# Nanobody designs against the ferric uptake regulation protein

The target was the ferric uptake regulation protein from Pseudomonadota.

Target sequence: MERMTRQRGAVIDALREAGRPLSPAEILAAAQHQVPSLGLATVYRNIRALVEGEQVHAVELPGQPDRYELSEVPGAATHRHYFQCLSCDRVFPLEGCPGHLEEITPPGFEVEHHELTLLGRCPDCASKPGKRRKAAARDH

Starting nanobody, numbered sequentially along the chain: QVQLQESGGGLVQAGGSLRLSCAVSGITSSGGAMYWYRQAPGKQRELVAIIFGDDYTEYADSAKGRFTISRDNTKNTVYLQMDNLKPEDTAVYYCNAFIGGKDYWGQGTQVTVSS

Folding the sequences together gives this model.
Amino acid sequence: MERMTRQRGAVIDALREAGRPLSPAEILAAAQHQVPSLGLATVYRNIRALVEGEQVHAVELPGQPDRYELSEVPGAATHRHYFQCLSCDRVFPLEGCPGHLEEITPPGFEVEHHELTLLGRCPDCASKPGKRRKAAARDH
Amino acid sequence: QVQLQESGGGLVQAGGSLRLSCAVSGITSSGGAMYWYRQAPGKQRELVAIIFGDDYTEYADSAKGRFTISRDNTKNTVYLQMDNLKPEDTAVYYCNAFIGGKDYWGQGTQVTVSS
């Protein structure tokens, strides 16, 4: 019971300090600073509990494993958009929503939802020469 | 809608091997984690193995060194290779996916290990 509270606290702290959606592997690496014996299965168990409790939400990415981030307000659905770096696979939140969606929507269509993920290179990766991506996408 | 279908269970003598398969359909992304759980009669369901992405795997202590989880993304299938089976491994084995913050479960496949 107390051990689970420490483990869950480490997961929450990892997400809070990152300020962006993290993969479970990224969460594990950060949380192991507090709980060195933490394993990936335990990270997943805590993520599932936090998602069920609406403290954390999943960030789905096209063709990519899910990421997770803290919900800003419990129970408030935040319509956020994301940037994915194709070089390092880190994911970053975008502020706001693009305008003018009505202008590109055919007449008579009612838009109920949209999704936007920008793909490119983050500042750290954009400043480096050489190969841009490891193997995140296939070019066959 | 996401559907999971396990196969490959059966009756095997102790020391034998089985390979379980979990076919995944109705999914448009490779996100999330895939799990194998098992549940013996009268016991709680327990985690056996997890795979996240292509390379991250972890096992319950009871499975380490004997079981191997893997996936084939071209077939959207997850496997559990079970070697050196023991009577204690007798259970219904369930495939589970945690994708988009939701849990999906298969119907299970029976594994029976005779002594």

All structures were modeled, and the binding outcomes drawn from them were predictions rather than measurements.

## 1. G101->W

G101, in the binder's CDR3, lightly touched target V51, A58 and D66. The G101->W variant was predicted to bind far less avidly than the parent sequence, here the starting nanobody, and was dropped. It could not be placed reliably on the target. Glycine takes little room and permits unusual backbone angles, so tryptophan may have crowded the site or distorted the loop.

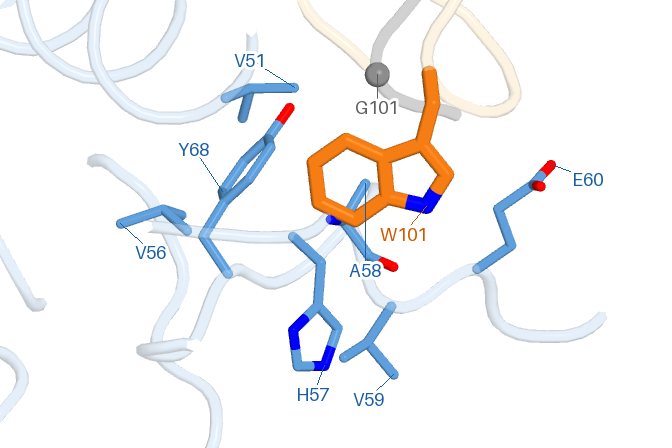
G101->W overlaid on the parent's pose near target V51, A58 and Y68, with the old side chain gray, the new one orange and target residues blue. Throughout, dashed lines are the polar contacts of just the one model drawn; the discussion ignores those that don't recur across predictions.

## 2. F98->M

The binder's CDR3 residue F98 rested against target R48, V51 and Y68. For predicted binding, F98->M was inconsequential, and phenylalanine stayed. Methionine reached the same residues, suggesting that a flexible hydrophobic side chain could stand in for the ring.

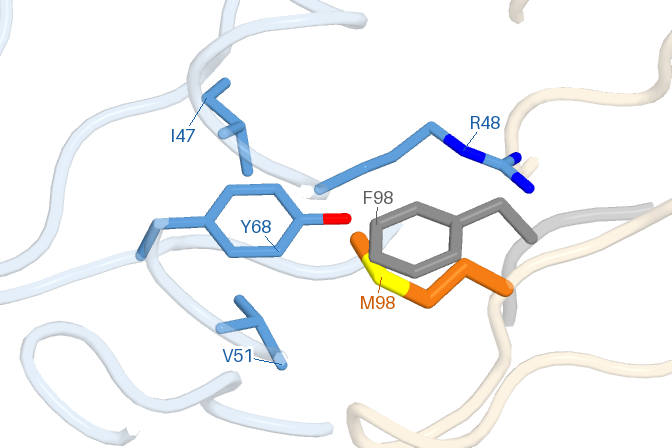
F98->M beside target I47, R48, V51 and Y68.

## 3. G53->P

G53, in the binder's CDR2, had no consistent contact with the target. With G53->P, the binder was predicted to outperform the parent sequence, and this design became the new parent. P53 only grazed target Y44, while binder F98 gained packing against target I47. Proline restricts the backbone and may have held CDR2 in a shape suited to this surface.

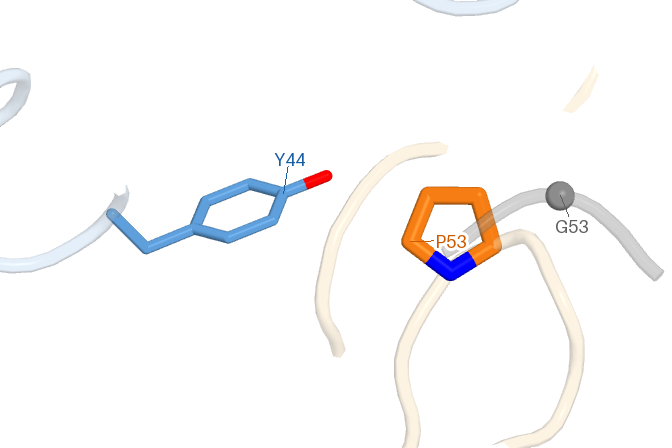
G53->P beside target Y44.

## 4. G101->R

Binder G101 still lay at the edge of target V51, A58 and D66. The G101->R change was predicted to hurt binding greatly and was set aside. Again, no reliable complex emerged. Arginine and tryptophan differ in chemistry but are both large, which pointed to limited space or a need for glycine's flexibility.

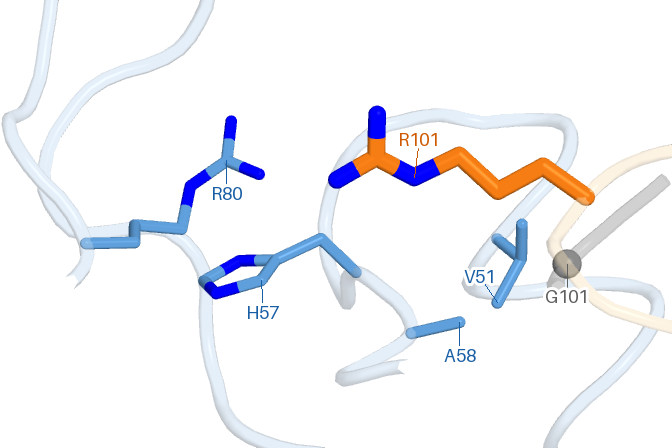
G101->R near target V51, H57, A58 and R80.

## 5. E58->D

The binder's CDR2 residue E58 had initially hydrogen-bonded to the backbone of target L40 and A41, but in the current parent it only brushed A41. The E58->D variant was expected to bind more avidly than the parent sequence and was carried forward.

D58 also just brushed A41, and the gains lay elsewhere. Binder G31 formed a backbone-to-backbone hydrogen bond with target D66, binder P53 settled against target P65, and binder F98 reached target Y44. Shortening the side chain while keeping its charge may have let the nanobody seat differently.

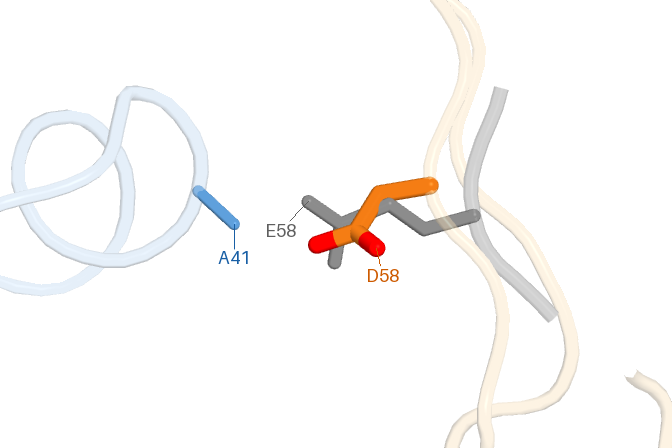
E58->D beside target A41.

## 6. P53->G

Binder P53 now lay against target P65. For modeled binding, the reversion P53->G was harmful, so proline stayed. Glycine kept only a faint contact with P65. Binder F52 shifted from target L40 and A41 toward P24 and P65, binder I50 met target Y44, and binder F98 lost target I47. This rearrangement supported the idea that proline both supplied a nonpolar contact and positioned its neighbors.

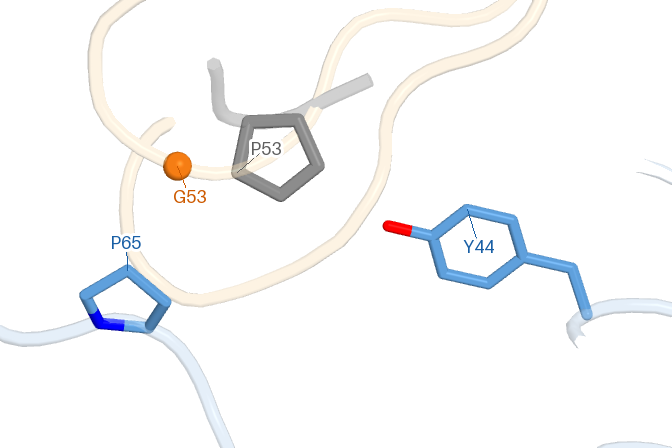
P53->G near target Y44 and P65.

## 7. S29->I/F52->Y

In the binder, S29 of CDR1 made no lasting target contact, while F52 of CDR2 covered target L40, A41 and Y44. The S29->I/F52->Y design was predicted to outperform the parent sequence, and both replacements were kept.

I29 also stayed off the target. Y52 retained the packing against L40 and Y44 and hydrogen-bonded to the backbone of A41, while binder D103 gained packing against target R48. Adding a hydroxyl to an already well-placed ring was a plausible explanation, but neither replacement was tested alone.

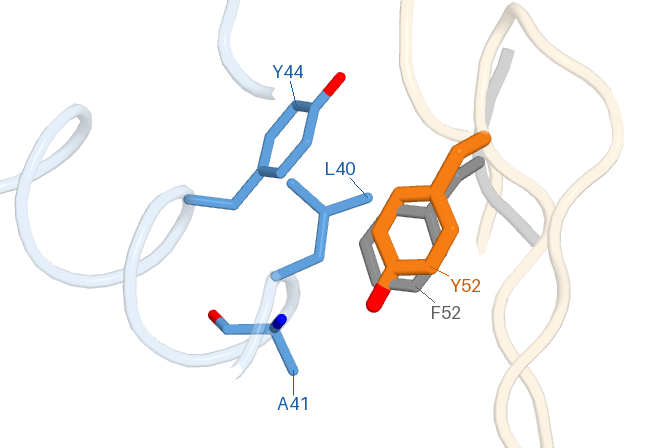
F52->Y beside target L40, A41 and Y44.

## 8. G31->D

The backbone of G31, in the binder's CDR1, hydrogen-bonded to the backbone of target D66. The G31->D change hurt predicted binding and was not retained. That bond survived, although binder D103 lost its packing against target R48. The local contacts did not explain the decline. A new negative charge near D66, or the loss of glycine's flexibility, may have contributed.

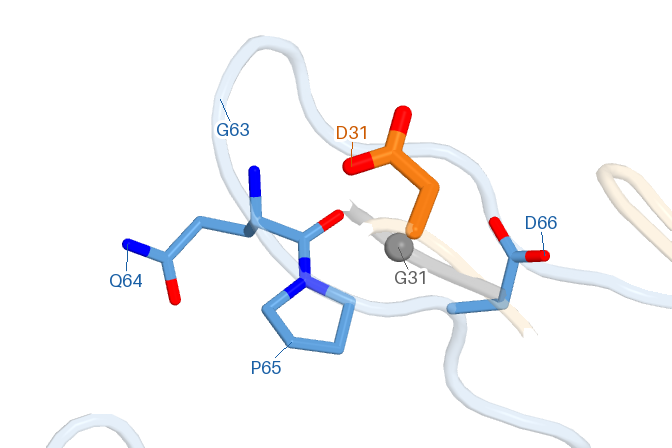
G31->D near target G63, Q64, P65 and D66.

## 9. P53->G/D54->E

Binder P53 sat against target P65, and its CDR2 neighbor D54 had no regular target partner. The P53->G/D54->E variant was predicted to bind far less avidly than the parent sequence and was discarded.

Neither new residue held a contact. Binder Y52 lost its hydrogen bond to target A41 and picked up target P24. Binder I50 met target Y44, and binder Y37 hydrogen-bonded to target R48, without offsetting the losses. Removing proline had already been unfavorable and probably contributed again, but the share due to D54->E remained unknown.

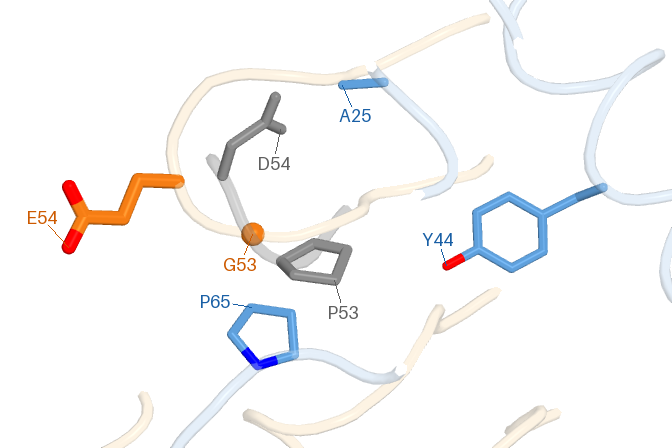
P53->G/D54->E near target A25, Y44 and P65.

## 10. D103->P

The binder's CDR3 residue D103 lay against target R48 and formed a salt bridge with it. For computed binding, D103->P was harmful, and aspartate was retained. Proline made only marginal contact with R48. Losing the charge pair was the likeliest cause, though proline could also have strained the loop.

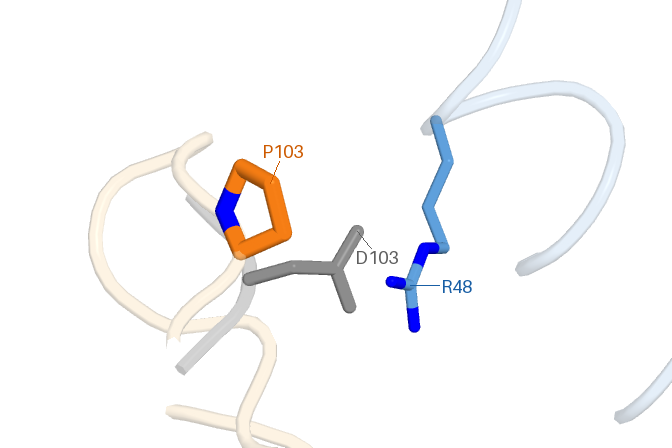
D103->P beside target R48.

## 11. Y35->F/Y52->R

Y35, in the binder's CDR1, both leaned on and hydrogen-bonded to target R48. Binder Y52 covered target L40 and Y44 and bonded to the A41 backbone. With Y35->F/Y52->R, the binder was predicted to perform like the parent sequence, which remained unchanged.

Both hydrogen bonds disappeared, but packing broadened. F35 contacted target Y44 and R48, R52 lay along target A25, L40 and Y44, and binder I50 engaged target L40, A41 and Y44. Arginine's long aliphatic stem may have substituted for the ring, with the extra packing compensating for the lost bonds. The individual effects could not be separated.

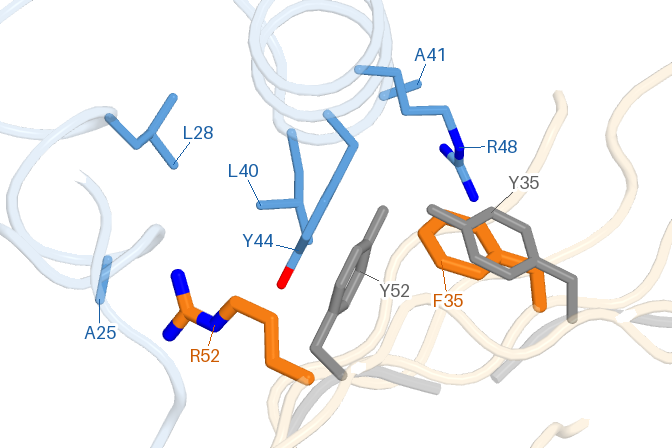
Y35->F/Y52->R among target A25, L40, A41, Y44 and R48.

## 12. F98->E

Binder F98 nestled among target Y44, I47, R48 and Y68. The F98->E change was predicted to hurt binding severely and was rejected. Modeling gave no dependable binding arrangement. Although R48 offered a positive charge nearby, glutamate probably paid too high a price for burial among aromatic and aliphatic groups, a setting that methionine had tolerated.

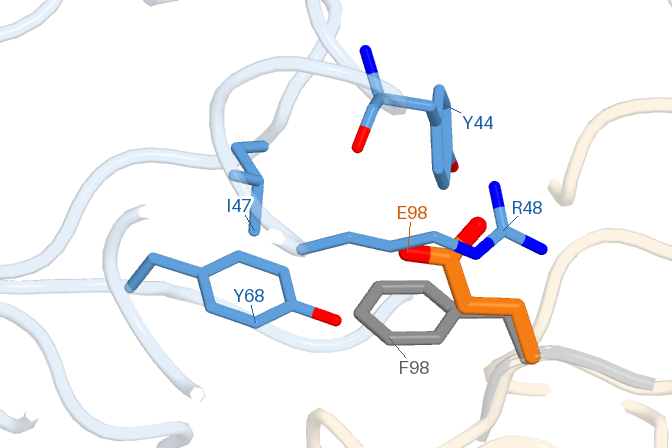
F98->E overlaid on the parent's pose among target Y44, I47, R48 and Y68.

## 13. Y52->V

Binder Y52 spanned target L40 and Y44, with its hydrogen bond to the A41 backbone. The Y52->V variant was expected to bind far less avidly than the parent sequence, so tyrosine stayed.

Valine still contacted L40 and Y44 but could not make the bond. Binder Y35 lost its hydrogen bond to target R48, binder D103 its packing there, and binder F98 its contact with target Y44. New interactions of binder Y37 with target R48 and binder Y56 with target L40 did not compensate. Since the arginine design had held up without the A41 bond, valine's short reach seemed the likelier problem.

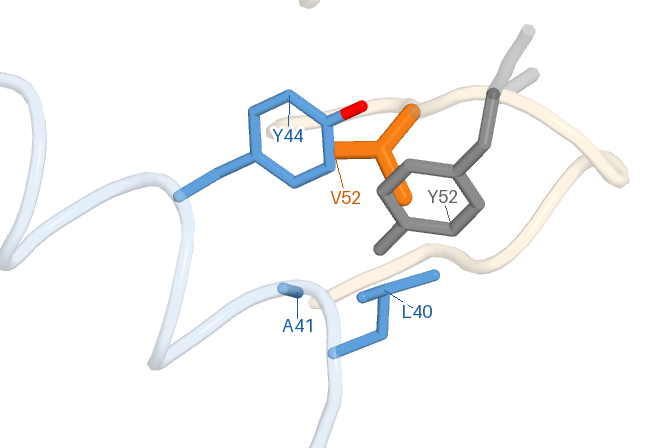
Y52->V beside target L40, A41 and Y44.

## 14. S30->R/F98->Y

The binder's CDR1 residue S30 skimmed target G63, and binder F98 contacted target Y44, I47, R48 and Y68. For predicted binding, S30->R/F98->Y was inconsequential, and neither replacement was adopted. R30 made fuller contact with G63, while Y98 kept phenylalanine's partners. The preserved ring probably maintained the packing, although opposing effects of the two replacements could not be excluded.

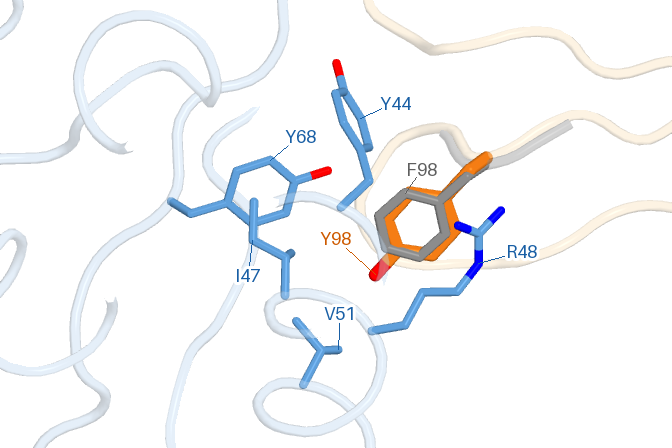
F98->Y among target Y44, I47, R48, V51 and Y68.

## 15. Y52->A/F98->W

Binder Y52 engaged target L40, A41 and Y44, while binder F98 occupied the patch formed by target Y44, I47, R48 and Y68. The Y52->A/F98->W design was predicted to underperform the parent sequence and was not kept.

A52 retained only Y44, whereas W98 added target V51 to phenylalanine's partners. Binder I50 and Y56 gained contacts with target Y44 and L40, respectively. As with valine at 52, binder Y35 lost its hydrogen bond to target R48 and binder D103 lost its packing there. The small residue at 52 was the likely liability. Tryptophan may have softened the loss, but it was never tested alone.

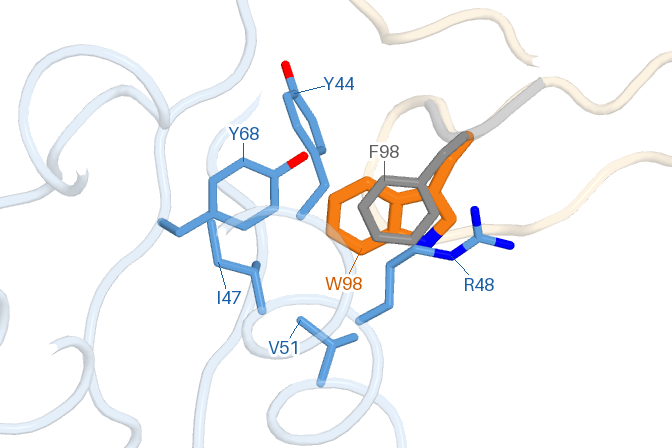
F98->W among target Y44, I47, R48, V51 and Y68.

## The resulting sequence

The best design overall was design 7, carrying S29->I/F52->Y/G53->P/E58->D. It was predicted to bind far better than the starting nanobody, with a confidently modeled interface.

Final sequence: QVQLQESGGGLVQAGGSLRLSCAVSGITISGGAMYWYRQAPGKQRELVAIIYPDDYTDYADSAKGRFTISRDNTKNTVYLQMDNLKPEDTAVYYCNAFIGGKDYWGQGTQVTVSS

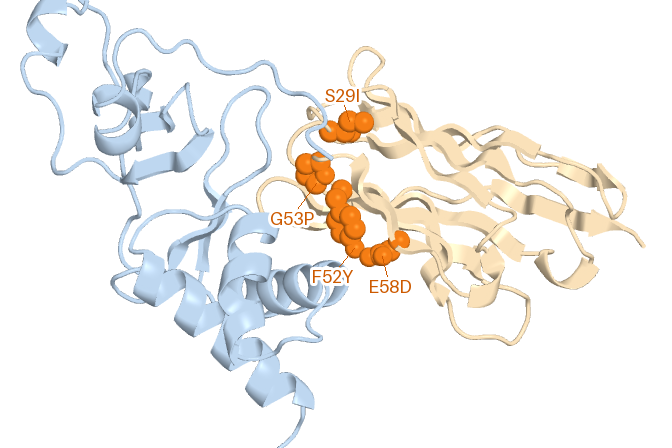
The whole final complex, with the target pale blue, the binder pale orange and side chains that differ from the start as orange spheres.

## What the target wanted from a binder

The predictions favored broad packing over the target's helical surface from L40 to R48. Binder position 52 suited a large side chain reaching L40 and Y44, with tyrosine also bonding to the A41 backbone. Position 98 suited a sizable hydrophobic residue near target Y44, I47, R48 and Y68: phenylalanine, with methionine and probably tyrosine as alternatives. Binder A33 added contact with target Y44.

Target R48 was held by a salt bridge from binder D103 and hydrogen bonds from binder Y35 and N96, though N96 was never varied. Along the target's loop, the models favored binder P53 against P65 and the backbones of binder G31 and G100 bonded to D66. Aspartate was preferred to glutamate at binder position 58, apparently through an indirect effect.

In the binder, the predictions argued against bulky residues at 101, glutamate at 98, small residues at 52, glycine at 53, aspartate at 31 and proline in place of D103.